Q: What chemical problem does this site pose?

A: The target, a bacterial 4-oxalocrotonate tautomerase-like domain-containing protein, presents nonpolar side chains among charged groups and exposed loop backbone. A binder has to cover the greasy parts while finding partners for the polar groups it takes out of water. All structures and binding changes discussed here are computed predictions, not observations.

Q: The target sequence is: MPMIDVYATAGTFTDPHGLARSLADAVMAVEQVPDIAMFRKNTAAFVHELPSGAISNVDGDRDYVRVQVLTNAGALDRGKQIEVVRQLTDLIAEAGVPAERVWVLLTEAPEGGWGLEGHAHTNAELVAAARAELSAHRADAGR

The starting 64-residue minibinder is: MKKLTPDEAQDELERILKEQGLPVISTLWTFLGYADSPEGAEKLAEKFKDNPEVLEVLDRYYYA

Predicted starting complex, target first:
């Protein structure tokens, strides 16, 4: 259920919505979660278009793109972290930003800090919710 | 037959991963995602090839 934030100068991407959807799809696929509504609805990306000159590194370069991925605590093991960084860098590069100008940084919410529908979910509560939805899907498929 | 249910397998995986200090939710979600797929047993076994305790739970789930 990651939340993905992309920060880029306005005009960098011709199709920000298509990019956002591609990033969300890629991260959900790397997580290897079940294809159920809980994960589909709550995996999202946001493209933040900044004014020209609002981005700078220490050298004064203006044309970097930052991707920040916020996950549940422990949602990505080491292999999945490597794969998220690689795939999201490649998607931004396909959208026209050289890979050497892309930052992909991974962050985690604290355990119990995942707020959906006004409730701060623990990882145990989210696993239980996923089990319940998947069990309902199996029951419907058996009809 | 003494197969583990999906719920029993998850409880055992959670216990083992907590004791080993490994990422719990990543594994449980991956297990849920593969639990009923035809290729799930092989993919999970390869992922955990160096973890005998996890492999034992997977064996009891798929092949008991």
């Amino acid at each position: 259920m990651p939340m993905i934030d992309v920060y880029a100068t306005a005009g960098t991407f011709t199709d920000p919505h298509g990019l956002a959807r591609s990033l969300a799809d890629a991260v959900m696929a790397v997580e290897q979660v079940p294809d159920i509504a809980m994960f589909r609805k709550n995996t999202a990306a946001f493209v933040h278009e900044l004014p020209s000159g609002a981005i700078s590194n220490v050298d004064g370069d203006r044309d970097y793109v930052r991707v920040q991925v916020l996950t549940n605590a422990g949602a990505l093991d080491r292999g999945k972290q490597i794969e998220v960084v690689r795939q999201l860098t490649d998607l931004i590069a396909e959208a026209g930003v050289p890979a050497e100008r892309v930052w992909v940084l991974l962050t985690e919410a604290p355990e119990g800090g995942w707020g959906l529908e006004g409730h701060a979910h623990t990882n145990a509560e989210l696993v239980a919710a996923a089990r319940a939805e998947l069990s309902a899907h199996r029951a419907d498929a058996g009809r | 037959m003494k197969k583990l249910t999906p719920d029993e397998a998850q409880d055992e995986l959670e216990r083992i991963l907590k004791e080993q200090g490994l990422p719990v939710i990543s594994t449980l979600w991956t297990f849920l995602g593969y639990a009923d797929s035809p290729e799930g047993a092989e993919k999970l076994a390869e992922k955990f090839k160096d973890n005998p305790e996890v492999l034992e739970v997977l064996d009891r789930y798929y092949y008991a």

How do they meet?

A: The binder's second helix lies across the site, with Ile25, Leu28, Trp29 and Leu32 supplying nonpolar contacts. From its first helix, Asp7, Gln10 and Asp11 gather around target Arg131. Each design is compared with the parent, meaning the best binder so far, and substitutions always refer to the binder.

Q: Does p.Trp29Met/p.Leu32Ala damage the interface?

A: Yes, binding is predicted to suffer, so the parent stays. Its Trp29 rests against target Met1, Val33 and Phe39, and its Leu32 against target Pro34, Arg131 and Leu134. The variant has no reliable modelled pose. Shrinking both side chains plausibly removes too much nonpolar surface, though their shares cannot be separated.

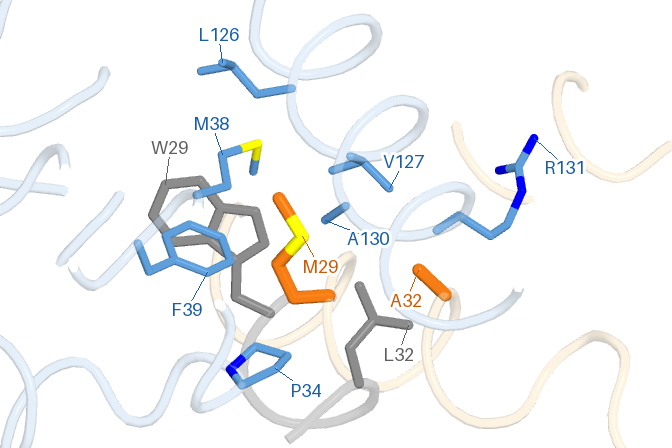
Close-up of p.Trp29Met/p.Leu32Ala near target Pro34, Phe39 and Arg131, with old side chains gray, new ones orange and target residues blue. The close-ups each come from a single predicted structure, whose polar contacts are dashed; the discussion ignores those that don't recur across predictions.

Q: Is it true that p.Leu32Tyr/p.Lys47Leu would leave binding unaffected?

A: No, predicted binding drops, and neither substitution is kept. Tyrosine may be too bulky for the space binder Leu32 occupies, while leucine cannot reproduce Lys47's salt bridge to target Asp77. The complex is too uncertain to show which matters.

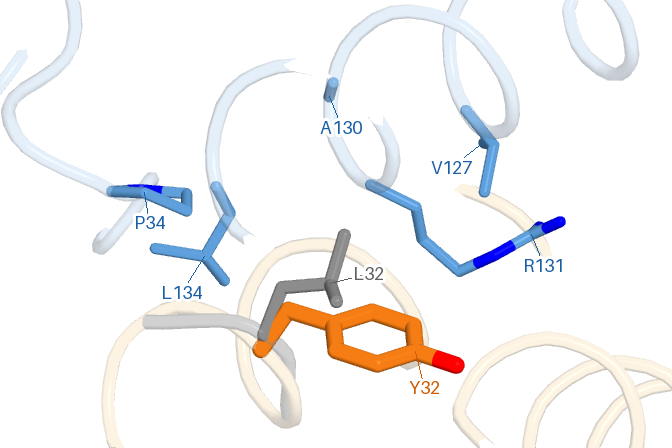
Close-up of p.Leu32Tyr with target Pro34, Arg131 and Leu134.

Q: Would p.Leu32Ile/p.Lys47Glu bind better or worse than the parent?

A: Neither; it is predicted to be about the same, and the parent stays. Binder Ile32 still touches target Pro34 and Arg131, exchanging Leu134 for Ala130. Binder Glu47 replaces the salt bridge with a like charge near target Asp77, but hydrogen-bonds to target Gln32. Binder Asp7 also loses its packing against Arg131. The old salt bridge seems dispensable, although gains and losses could be cancelling.

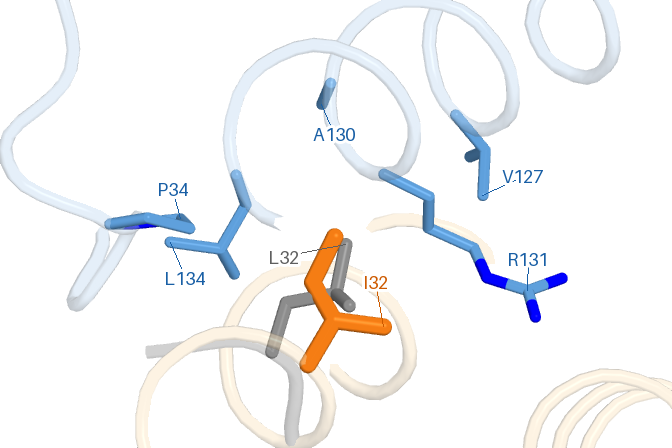
Close-up of p.Leu32Ile with target Pro34, Ala130, Arg131 and Leu134.

Q: Can I order p.Pro23Ser/p.Gly33Ser without worrying about losing binding?

A: On the predictions, yes: binding should hold steady, though with no gain the pair is not adopted. Binder residue 23 moves from touching target Asp77 to hydrogen-bonding with the target's Gly74 backbone. Binder Ser33 bonds to the backbone of target Gln32 and Val33, which glycine only grazed. However, binder Ser26 loses backbone bonds to target Gly74 and Lys80, and binder Lys47 swaps target Asp77 for Gln32. It looks like an even trade.

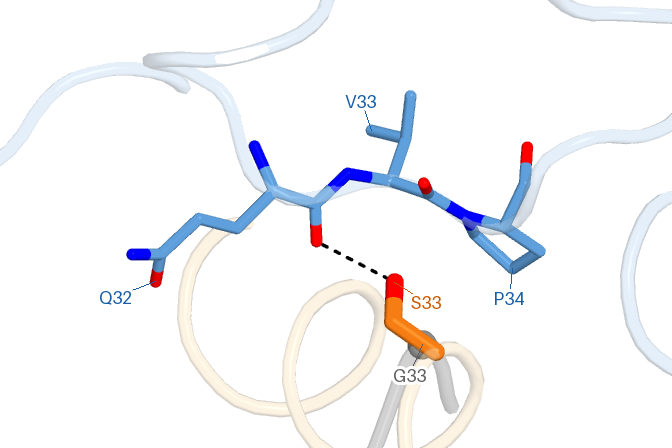
Close-up of p.Gly33Ser with target Gln32, Val33 and Pro34.

Q: Would p.Ala35Gln be a stronger or a weaker candidate?

A: Much stronger, the predictions suggest, and it becomes the parent. Binder Ala35 scarcely reaches target Arg138, whereas the longer glutamine hydrogen-bonds to it, an amide oxygen being a good acceptor for arginine. The binder also settles differently: Pro6 meets target Arg138, Trp29 meets target Leu126, and Ser26 shifts from target Gly74 and Ala75 toward Asp77. The gain may therefore reflect more than the new bond.

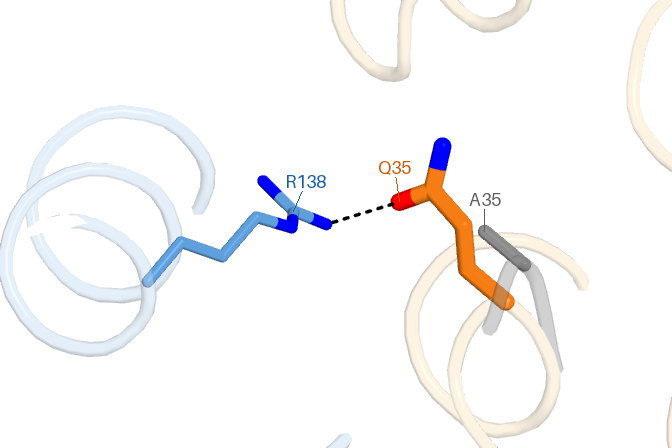
Close-up of p.Ala35Gln with target Arg138.

Q: Does p.Glu14Tyr harm the interface?

A: Yes, predicted binding suffers severely, and it is discarded. Binder Glu14 has no consistent target contact and the variant cannot be placed reliably, so contacts do not explain this. The ring might crowd the interface, or the negative charge might be useful near target Arg131.

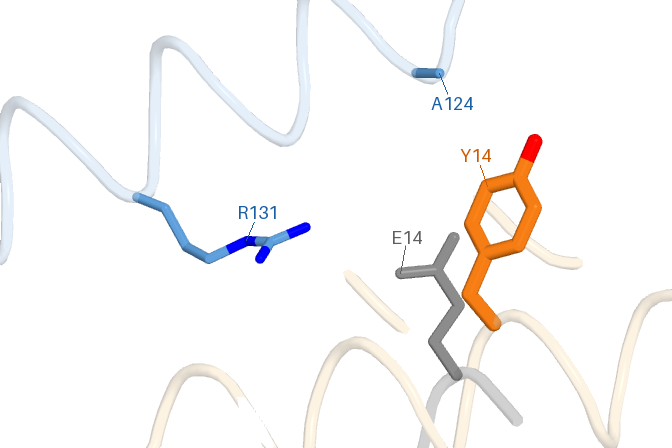
Close-up of p.Glu14Tyr with target Ala124 and Arg131.

Q: Would p.Gln10Ser leave binding unchanged?

A: No, binding is expected to rise, and Ser10 joins Gln35 in the parent. Binder Gln10 both touches and hydrogen-bonds to target Arg131; serine keeps the touch and loses the bond. A shorter side chain may leave the arginine more room to engage binder Asp7 and Asp11.

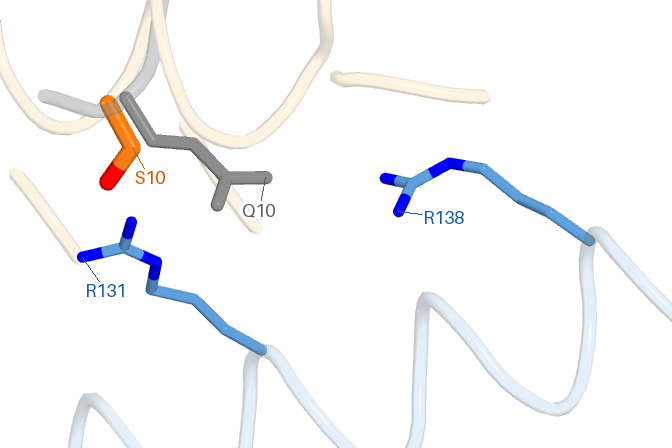
Close-up of p.Gln10Ser with target Arg131 and Arg138.

Q: Would p.Ile25Thr/p.Ser26Thr bind better or worse than this parent?

A: Far worse in the model, so both are dropped. Binder Thr25 gains a hydrogen bond to target Asn123 but loses isoleucine's contact with target Gly74. Binder Ser26 bonds to target Asp77 and Lys80; Thr26 keeps a bond to Lys80 but leaves Asp77 for Ala75. Binder Pro23 also loses target Asp77, and Thr30 its bond to target Gln32. Together, the substitutions seem to unsettle the fit against the target's loops.

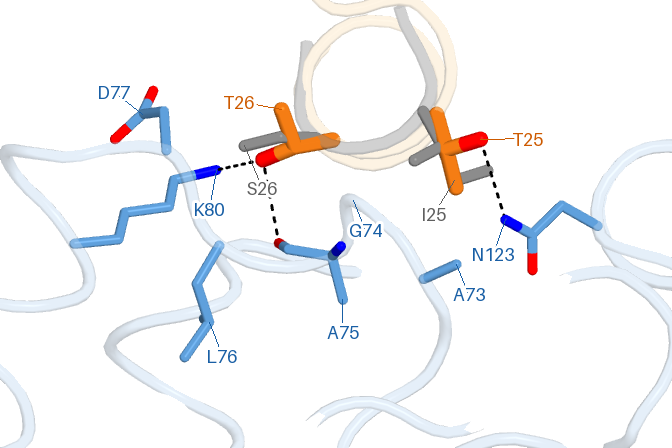
Close-up of p.Ile25Thr/p.Ser26Thr with target Gly74, Ala75, Asp77, Lys80 and Asn123.

Q: Can I order p.Asp7Gln without risking binding?

A: No, predicted binding falls sharply, and Asp7 stays. It holds target Arg131 through a salt bridge, a backbone hydrogen bond and close packing, while neutral glutamine offers only hydrogen bonding. Binder Gln35 also lets go of target Arg138. New links from binder Ser10 to target Arg131 and binder Lys47 to target Asp77 do not compensate, suggesting that a short acidic side chain matters here.

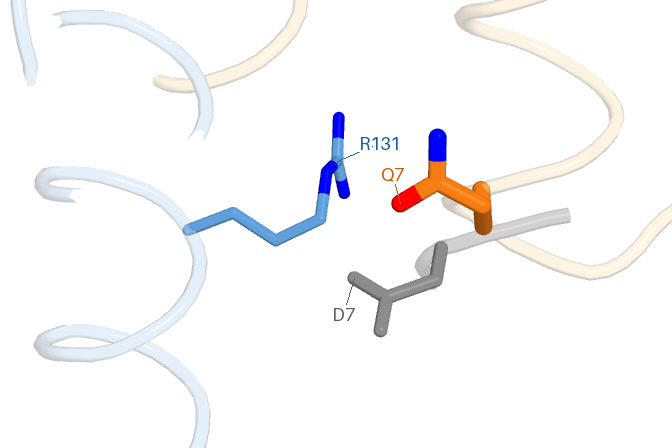
Close-up of p.Asp7Gln with target Arg131.

Q: Would p.Leu28Pro make a stronger or a weaker candidate?

A: Much weaker, by prediction, and it is set aside. Binder Leu28 leans on target Val127, and no dependable pose emerges with proline. Proline lacks the backbone NH that helices use for hydrogen bonding, so it may distort the main binding helix as well as shorten the side chain.

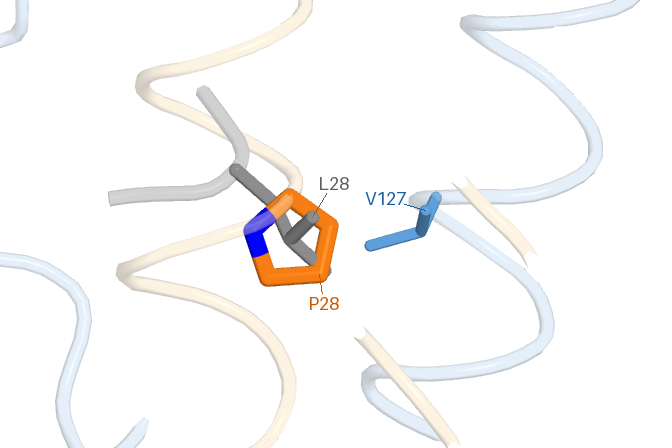
Close-up of p.Leu28Pro with target Val127.

Q: Does p.Asp11Tyr/p.Leu28Phe damage the interface?

A: Yes, binding is expected to suffer badly, so the parent stands. Binder Tyr11 merely lies against target Arg131, where aspartate formed a salt bridge. Binder Phe28 keeps target Val127 and also reaches Arg131. Binder Asp7 abandons that arginine for target Ser135, while binder Ser10 and Glu14 bond to it instead. The rings together appear to disrupt the charge pairing, but neither can be blamed alone.

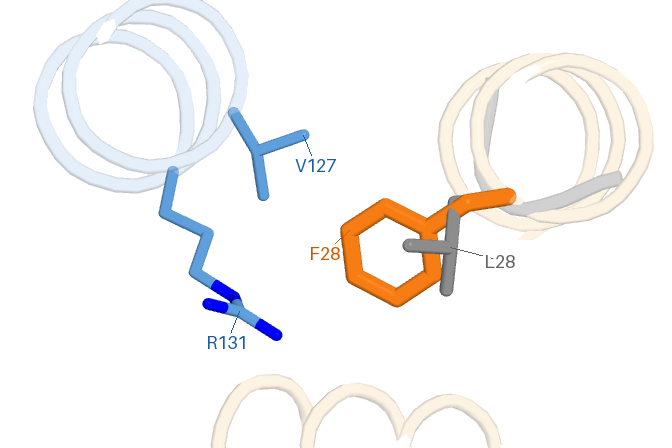
Close-up of p.Leu28Phe with target Val127 and Arg131.

Q: Is it true that p.Thr30Tyr/p.Gly33Phe would leave binding unaffected?

A: No, computed binding drops steeply, and the pair is rejected. Binder Thr30 hydrogen-bonds to target Gln32 and Lys80, and binder Gly33 skims the target loop from Gln32 to Pro34. The variant's placement is unresolved, but there may simply be no room for these rings so close to the loop.

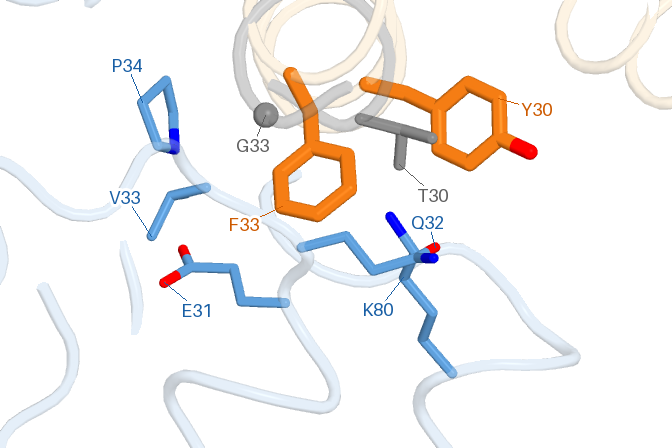
Close-up of p.Thr30Tyr/p.Gly33Phe with target Gln32, Val33, Pro34 and Lys80.

Q: Would p.Trp29Tyr/p.Tyr34Asn bind better or worse than the parent?

A: Better, according to the model, and both are carried forward. Binder Tyr29 keeps tryptophan's contacts with target Val33 and Phe39, adds Ala75, and hydrogen-bonds to target Asn72. Binder Asn34 loses tyrosine's bond to target Gln32. Elsewhere, binder Lys47 pairs with target Asp77, and Gln35 loses its bond to target Arg138. A ring with a polar tip plausibly suits the mixed surface around position 29, though this pair does not isolate its effect.

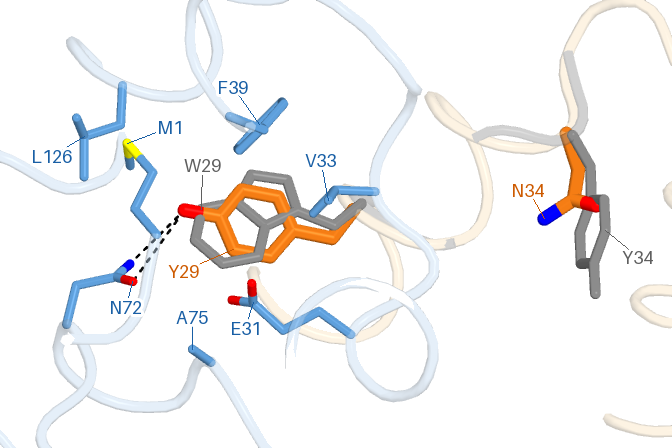
Close-up of p.Trp29Tyr/p.Tyr34Asn with target Val33, Phe39, Asn72 and Ala75.

Q: Can I order p.Ser26Arg/p.Gly33Ala without worrying about binding?

A: No, a large loss is predicted, and neither is retained. Binder Ser26 nestles against target Asp77 and Lys80, bonding to both. Arginine could pair with the aspartate in principle, but it is long and would bring positive charge near the lysine. No trustworthy pose is available to check this. Since serine was tolerated at binder position 33 in an earlier pair, Arg26 is the likelier cause, though that remains an inference.

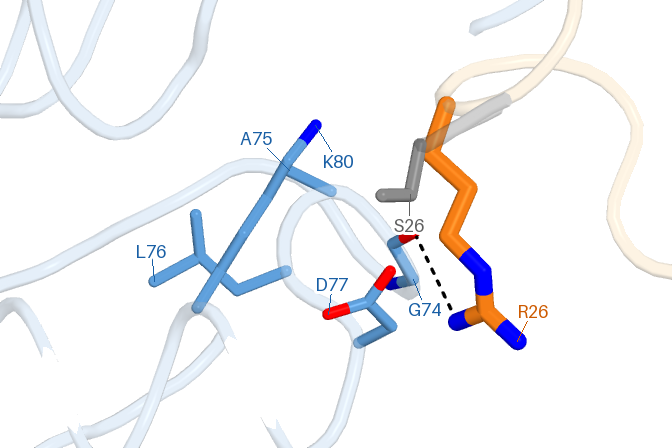
Close-up of p.Ser26Arg with target Ala75, Asp77 and Lys80.

Q: Would p.Ile25Leu be a stronger or a weaker candidate?

A: Far weaker, the prediction indicates, so Ile25 stays. Leucine keeps the contacts with target Gly74 and Asn123 and adds Asn72 and Ala75, while binder Ser26 gains a backbone bond to target Gly74. These contacts do not explain the loss. Isoleucine's particular shape may matter, since leucine has the same atoms but branches farther from the backbone.

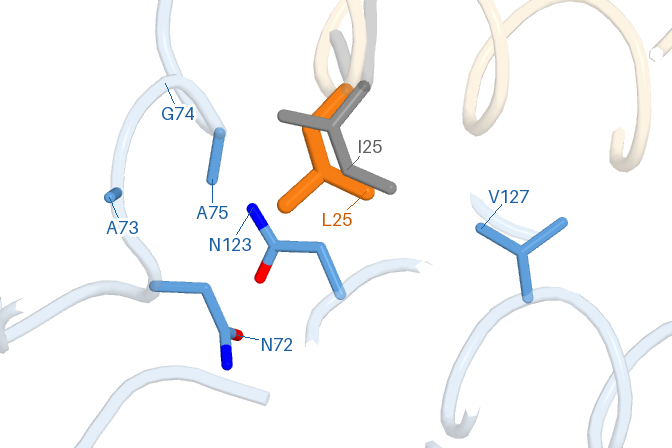
Close-up of p.Ile25Leu with target Asn72, Gly74, Ala75 and Asn123.

Q: Does p.Tyr29Phe hurt the interface?

A: Yes, modelled binding suffers greatly, and Tyr29 is kept. Phenylalanine still meets target Val33 and Phe39, but loses the bond to Asn72 and exchanges Ala75 for Val127. Binder Ile25 also picks up target Val127, and Thr30 loses its bond to target Gln32. Only the hydroxyl has been removed, which suggests that it anchors this ring and helps position the helix.

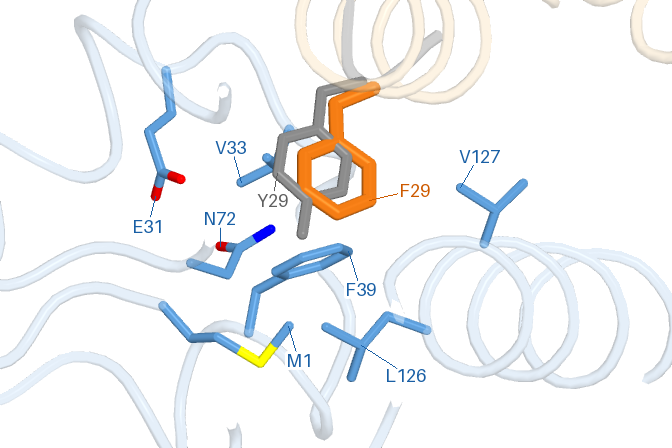
Close-up of p.Tyr29Phe with target Val33, Phe39, Asn72 and Val127.

Q: Would p.Ser10Thr/p.Asn34Tyr leave binding unaffected?

A: No, predicted binding rises, and this becomes the parent. Binder Thr10 touches target Arg131 as serine did, and the restored Tyr34, like asparagine, only brushes target Gln32. The visible changes lie elsewhere: binder Gln35 regains its bond to target Arg138, binder Asp36 presses against that arginine, and Lys47 loses its salt bridge to target Asp77. Better seating around Arg138 may explain the gain, but neither substitution can take sole credit.

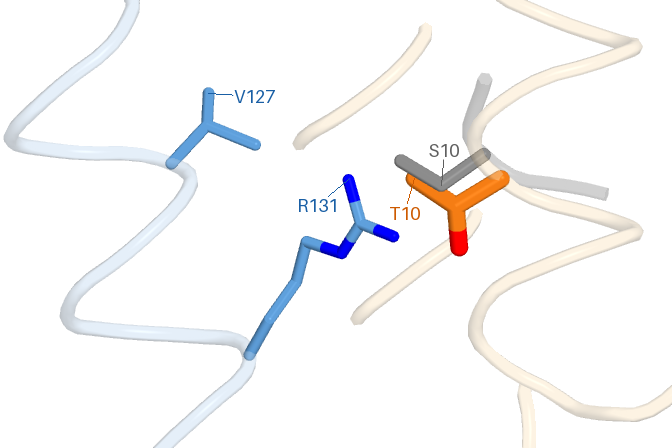
Close-up of p.Ser10Thr with target Val127 and Arg131.

Q: Which design is best overall?

A: That last one, which differs from the start by p.Gln10Thr/p.Trp29Tyr/p.Ala35Gln. It is predicted to bind far better than the start, and its interface is modelled with confidence.

Its sequence is: MKKLTPDEATDELERILKEQGLPVISTLYTFLGYQDSPEGAEKLAEKFKDNPEVLEVLDRYYYA

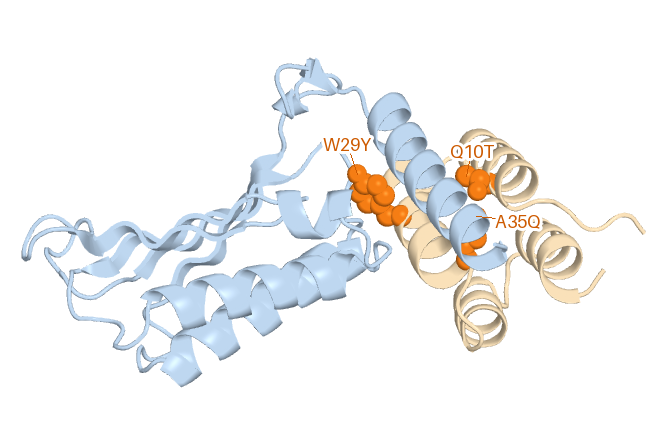
The whole final complex, with the target pale blue, the binder pale orange and side chains that differ from the start as orange spheres.

Q: What does this target want from a binder?

A: The predictions favor acidic and polar partners for its arginines. For target Arg131, that means binder Asp7 and Asp11, with a small serine or threonine at position 10. For target Arg138, it means binder Gln35 and Asp36.

Along the binder's second helix, they favor Ile25 against target Gly74 and Asn123, Leu28 against target Val127, and a medium aliphatic residue at 32 beside target Pro34. Position 29 does best with tyrosine, which covers target Val33 and Phe39 while bonding to Asn72. Small hydroxyl-bearing residues suit the polar patch, with binder Ser26 serving target Asp77 and Lys80, and binder Thr30 serving target Gln32 and Lys80. Binder position 33 appears best kept small, while the salt bridge from Lys47 looks optional.

The predictions argue against neutralizing binder Asp7, putting proline at 28, tyrosine at 14 or leucine at 25, and removing the Tyr29 hydroxyl. Bulky replacements at binder positions 11, 26, 28, 30, 32 and 33 also look risky, although that evidence comes only from paired substitutions.